Student: The target is a DUF1801 domain-containing protein from Maritimibacter: MAGKAETDDMKALAQRLVAIIHAALPDATLGQKWNAPSFAVAGRDLITLNLPPKGGQVRVIFHRGAKAKDTDTGARLIDEPEGRLTWPSDQRAIACFKLGEDIDGDWLSRVCQNWVRAAALG

The starting minibinder is: SPNAPLTEDEVVDLANRLRLAIEKNIDAVAKLFYEKAGVSGLPKKEREAALKKFMEQLNKETNKQAAKAKKGDSFEDLFMKVLGLAINEVISQ

Predicted structure:
Amino acid sequence: MAGKAETDDMKALAQRLVAIIHAALPDATLGQKWNAPSFAVAGRDLITLNLPPKGGQVRVIFHRGAKAKDTDTGARLIDEPEGRLTWPSDQRAIACFKLGEDIDGDWLSRVCQNWVRAAALG
Amino acid sequence: SPNAPLTEDEVVDLANRLRLAIEKNIDAVAKLFYEKAGVSGLPKKEREAALKKFMEQLNKETNKQAAKAKKGDSFEDLFMKVLGLAINEVISQ
Repeated sequence: MAGKAETDDMKALAQRLVAIIHAALPDATLGQKWNAPSFAVAGRDLITLNLPPKGGQVRVIFHRGAKAKDTDTGARLIDEPEGRLTWPSDQRAIACFKLGEDIDGDWLSRVCQNWVRAAALG
Repeated sequence: SPNAPLTEDEVVDLANRLRLAIEKNIDAVAKLFYEKAGVSGLPKKEREAALKKFMEQLNKETNKQAAKAKKGDSFEDLFMKVLGLAINEVISQ
């Protein structure tokens, strides 16, 4: 379990990520899902943060809500040519942001916008 | 491979999927809990207190089952297992 100083640093990192995402998606509704920040567009949660109890990093989870199947279709939902996302499936991706690491805000903003656009089309 | 363990990112994703499914189906999930726990006839305040305890147990069970899952596990089977285990845990108290 992370100590108090690292817990404060984790909250600060999450707040910085939330600010970047919300600025990139001004029409998104920011809420909480199980005590973690989550962004909804047109009533669908699409981007949800994960703050592990052990600390060290915040994950930004890109998803399409409560889909029942986890099937690789051979076509990832968006193109992300820098290879910075991990892909649990073609319809779900994760960006990991570690404590002490600079946040590439321009990259994150573009991924968020591309994700929301692609999710709206399907 | 269907017996392969999940990566840490896949566990986090699966837990997120399970939690989102609970939220999407919350009315049905709560109704099932009220019926199984025998609290459907209680005053609203008591039902809400019981539901809060159940939601806390659901979160615990979701994390536990996601961490134990294998690549070949059915999402629907995991969802029903999480519900059943969380209901049984609350009832046993």

Where do they meet?

Tutor: Every structure and outcome here is computed, and none is measured. The binder's first helix crosses target strands bearing Asn50, Arg59, Ile61, Arg92 and Ile94. Binder Glu8, Asp9 and Asp13 meet positive charges, while the first and second helices gather around Trp34 in a target loop.

Student: What about the binder replacements Asp9Asn and Val12Leu? Asp9 forms a salt bridge with target Arg59, hydrogen-bonds to Thr86 and touches Ile94; Val12 rests against target Asn50, Arg59 and Ile61.

Tutor: This candidate is a far poorer predicted binder, with no reliable placement. Lost charge or crowding by leucine could be responsible.

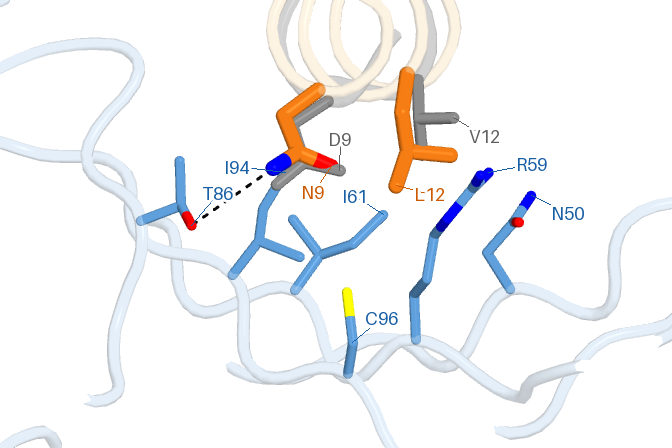
Asp9Asn and Val12Leu near target Arg59, Ile61 and Thr86, with old side chains gray, new ones orange and target residues blue. Throughout, dashed lines are the polar contacts of just the one model drawn; the description keeps to bonds found in a majority of the models.

Student: And Glu10Asp with Phe75Leu? Glu10 touches target Pro88, while Phe75, in the third helix, has no steady target contact.

Tutor: Together they are predicted to destabilize the complex greatly, leaving its arrangement uncertain. The contacts offer little explanation, though Phe75 might support the binder's fold.

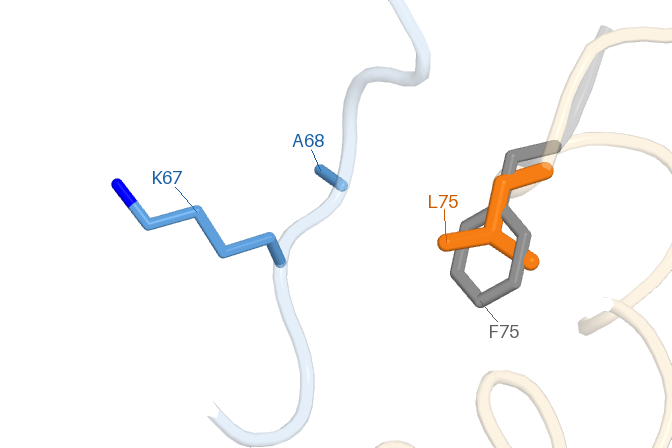
Phe75Leu, overlaid on the earlier pose, near target Lys67 and Ala68.

Student: What about Glu10Trp, at that Pro88 contact, with Arg17Asn? Arg17 pairs with target Asp70 and lies against the similarly charged Arg92.

Tutor: The combination is computed to be highly unfavorable, and no dependable pose emerges. Added bulk or the lost salt bridge may matter.

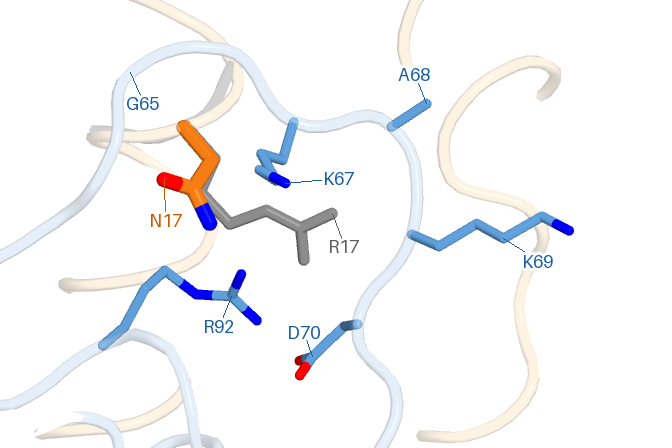
Arg17Asn, overlaid on the earlier pose, near target Asp70 and Arg92.

Student: Binder Asn16 rests on target Ile61. What does Asn16Glu do?

Tutor: It is predicted to stabilize the complex, and this candidate becomes the working design. Glu16 still touches Ile61, so the contacts don't explain the gain; negative charge may suit this positive surface.

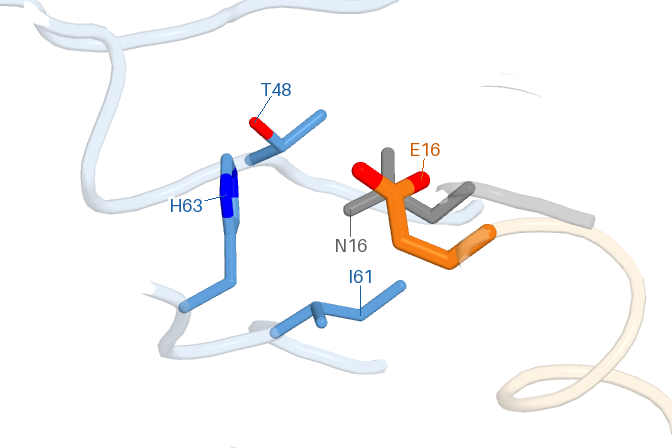
Asn16Glu near target Thr48, Ile61 and His63.

Student: How about Glu8Ser with Asp13Asn? Glu8 forms salt bridges with target Lys54 and Arg59; Asp13 pairs with target Arg92 and touches Pro88.

Tutor: That is expected to be a much weaker binder, and its position is unresolved. Neutral side chains cannot keep those salt bridges, a plausible cause.

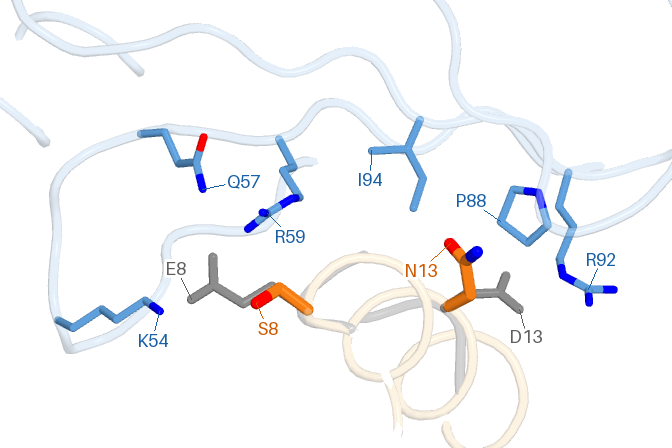
Glu8Ser and Asp13Asn, overlaid on the earlier pose, near target Lys54, Arg59 and Arg92.

Student: And Asp9Leu with Asn59Glu? Asp9 engages target Arg59 and Thr86; Asn59, in the binder's second helix, touches target Trp34 and hydrogen-bonds to its backbone.

Tutor: The pair is predicted to be very harmful. Leu9 touches target Thr86, Ile94 and Cys96, and Glu59 stays against Trp34, but both positions lose their polar bonds. Binder Glu23 also loses its hydrogen bond to Trp34. These losses probably outweigh the new contacts.

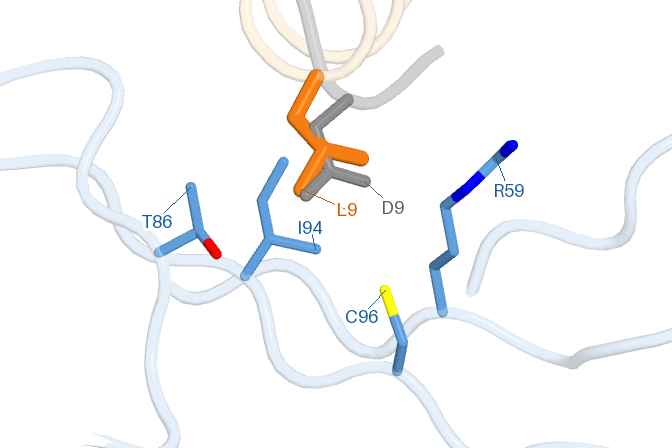
Asp9Leu near target Arg59, Thr86, Ile94 and Cys96.

Student: What about Val12Asp with Asp13Tyr, changing the contacts around target Ile61 and Arg92?

Tutor: They give a far poorer predicted binder without a settled pose. Likely liabilities are a charge against nonpolar Ile61 and the lost Arg92 salt bridge.

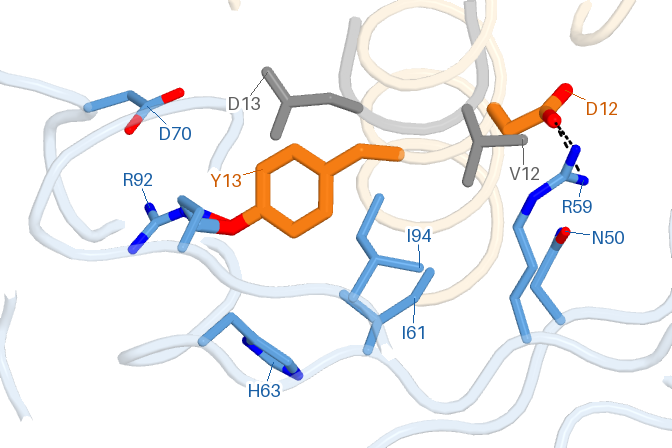
Val12Asp and Asp13Tyr near target Asn50, Ile61 and Arg92.

Student: And Glu8Met alone, replacing the partner of target Lys54 and Arg59?

Tutor: It is computed to be strongly unfavorable, with no trustworthy placement. Methionine offers length without charge, suggesting that the acid matters.

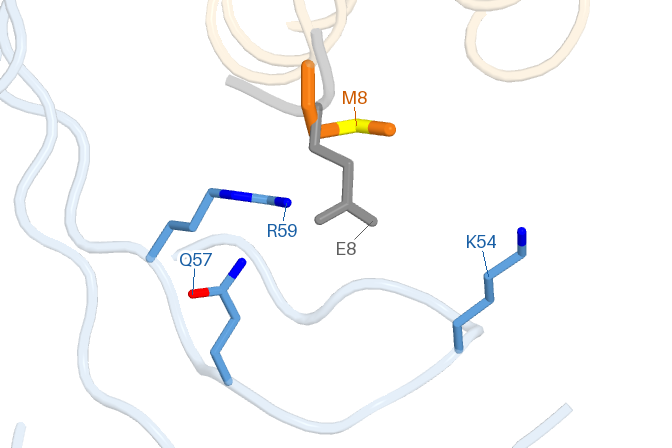
Glu8Met near target Lys54, Gln57 and Arg59.

Student: Binder Arg19 lies against target Trp34. How does Arg19Met fare?

Tutor: It is predicted to destabilize this complex severely, and the pose becomes uncertain. Arginine may favor the aromatic ring or balance the binder's nearby Glu16.

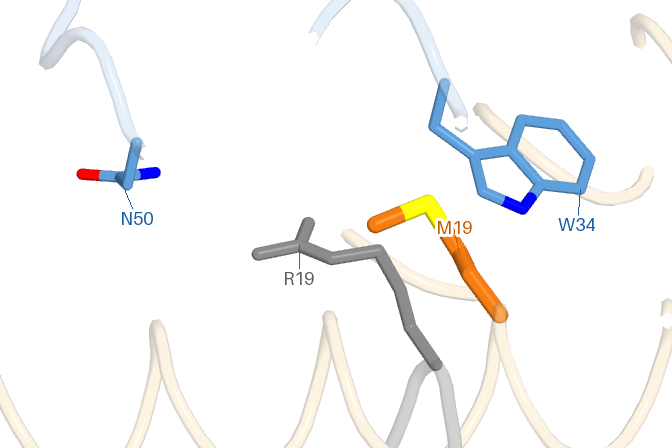
Arg19Met near target Trp34 and Asn50.

Student: What of Ile22Leu with Glu23Asp? Both original residues touch target Trp34, and Glu23 hydrogen-bonds to it.

Tutor: This candidate is expected to be a weaker binder. Those interactions survive, but binder Asp9 no longer nestles against target Thr86, nor Val12 against target Ile61. The altered shapes may shift the helix.

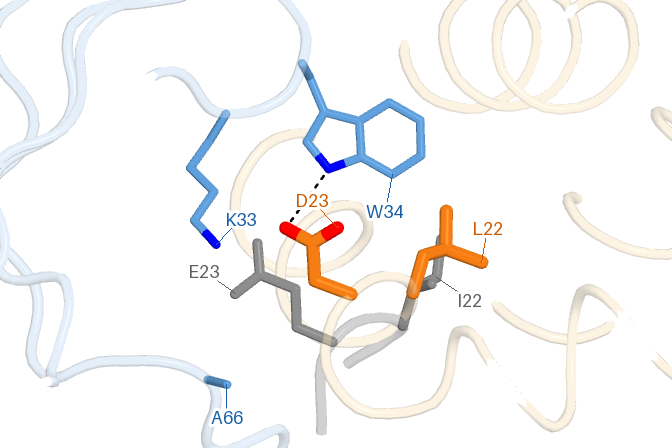
Ile22Leu and Glu23Asp near target Lys33 and Trp34.

Student: And Arg17Lys? In the working design, Arg17 lies against target Arg92.

Tutor: It is predicted to be very harmful. Lysine keeps the same contact and the same closeness of like charges, so the contacts leave this unexplained.

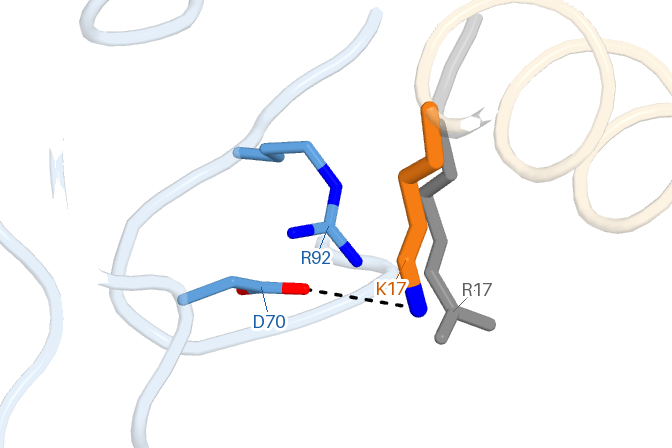
Arg17Lys near target Asp70 and Arg92.

Student: What about Glu16His with Arg19Met, where the old residues touch target Ile61 and Trp34, respectively?

Tutor: This is a far better predicted binder and becomes the working design. His16 touches target Ile61 and His63 and hydrogen-bonds to Arg92. Met19 stays on Trp34, and binder Glu8 gains a hydrogen bond to target Gln57. Since Arg19Met alone is computed to be unfavorable, histidine makes the difference, probably by combining packing with hydrogen bonding. Whether methionine beats arginine alongside His16 is unknown.

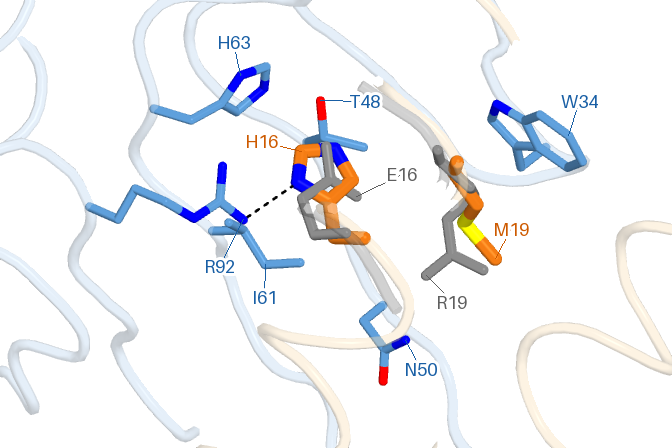
Glu16His and Arg19Met near target Trp34, Ile61, His63 and Arg92.

Student: And His16Lys with Arg17Glu? Both current residues contact target Arg92.

Tutor: The pair is predicted to destabilize the complex greatly, and no convincing arrangement appears. Lysine may repel Arg92 while sacrificing the ring's packing, though losing Arg17 could also contribute.

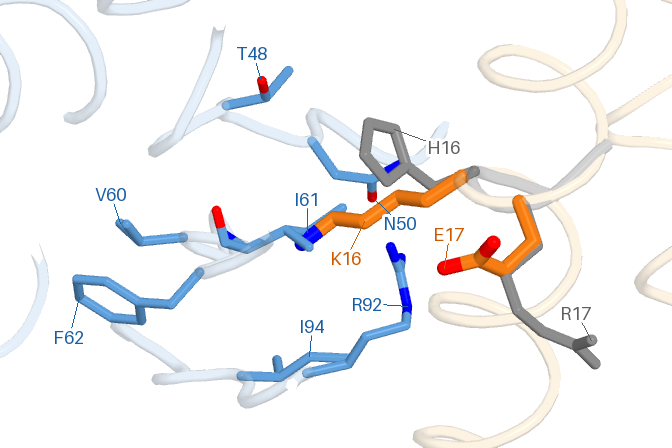
His16Lys and Arg17Glu, overlaid on the earlier pose, near target Ile61 and Arg92.

Student: How about Asp27Glu with Thr62Ile? Neither old residue steadily touches the target.

Tutor: Together they are predicted to be helpful, and both enter the working design. Glu27 makes no steady contact, while Ile62 reaches target Trp34 from the second helix. Extra nonpolar packing is a plausible reason, but neither replacement is tested alone.

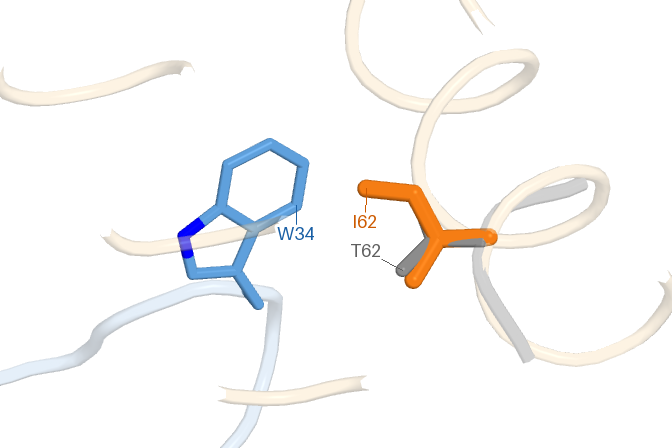
Thr62Ile near target Trp34.

Student: What about Glu23Gln with Ile62Lys? Both current residues touch target Trp34, Glu23 with a hydrogen bond.

Tutor: A much weaker binder is expected. Gln23 only grazes target Lys33. Lys62 still touches Trp34, but binder Leu58 loses its contact there and Asn59 its hydrogen bond to the backbone. The pocket around the ring seems to loosen.

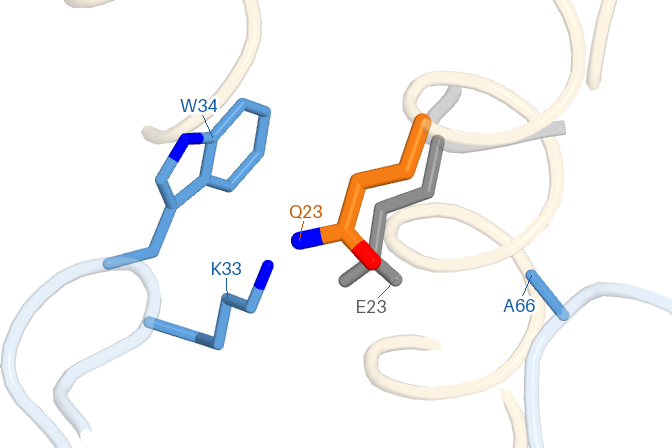
Glu23Gln near target Lys33, Trp34 and Ala66.

Student: And Glu8Asp with Asp9Asn? Glu8 engages target Lys54, Gln57 and Arg59; Asp9 engages target Arg59, Thr86 and Ile94.

Tutor: They are predicted to be harmless but bring no clear gain, so the working design stays. Asp8 keeps only the Lys54 salt bridge; Asn9 hydrogen-bonds to Arg59 and Thr86 and touches Ile94. Those bonds apparently suffice. This casts suspicion on Val12Leu in the earlier Asp9Asn candidate, although the surrounding sequence differs.

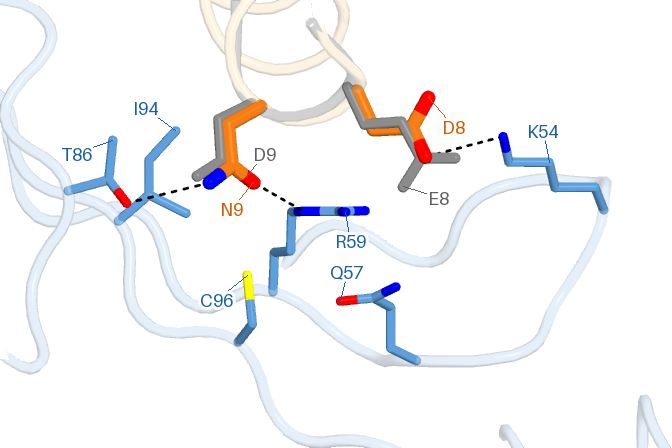
Glu8Asp and Asp9Asn near target Lys54, Arg59 and Thr86.

Student: Which design comes out best overall?

Tutor: The one carrying Asn16His, Arg19Met, Asp27Glu and Thr62Ile, a far better predicted binder than the start, with a confidently modelled interface: SPNAPLTEDEVVDLAHRLMLAIEKNIEAVAKLFYEKAGVSGLPKKEREAALKKFMEQLNKEINKQAAKAKKGDSFEDLFMKVLGLAINEVISQ

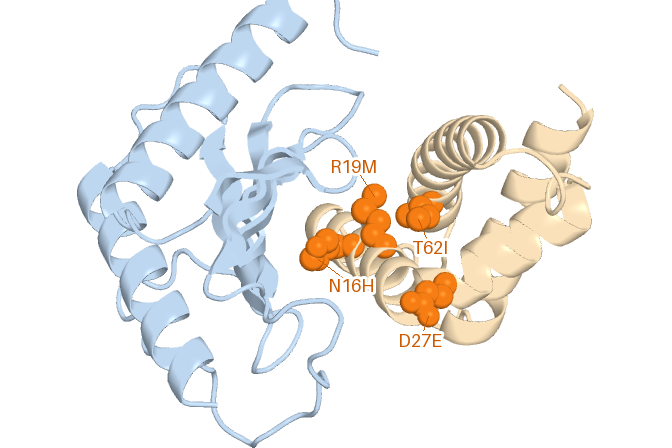
The final complex, with the target pale blue, the binder pale orange and side chains that differ from the start as orange spheres.

Student: So what does this target want from a binder?

Tutor: Along the first helix, the predictions favor an acid at position 8 facing target Lys54, and a small hydrogen-bonding residue at 9 facing target Arg59 and Thr86. They favor keeping compact Val12 and acidic Asp13, though that evidence comes from paired replacements. Histidine at 16 suits target Ile61, His63 and Arg92, and arginine is preferred at 17, even over lysine.

Around target Trp34, they favor a nonpolar pocket of binder Met19, Ile22, Met55, Leu58 and Ile62, with hydrogen bonds from Glu23 and Asn59. They discourage removing the charge at 8, placing Met19 alongside Glu16, and combinations that put bulk or charge at 12 or disturb the hydrogen bonds to Trp34.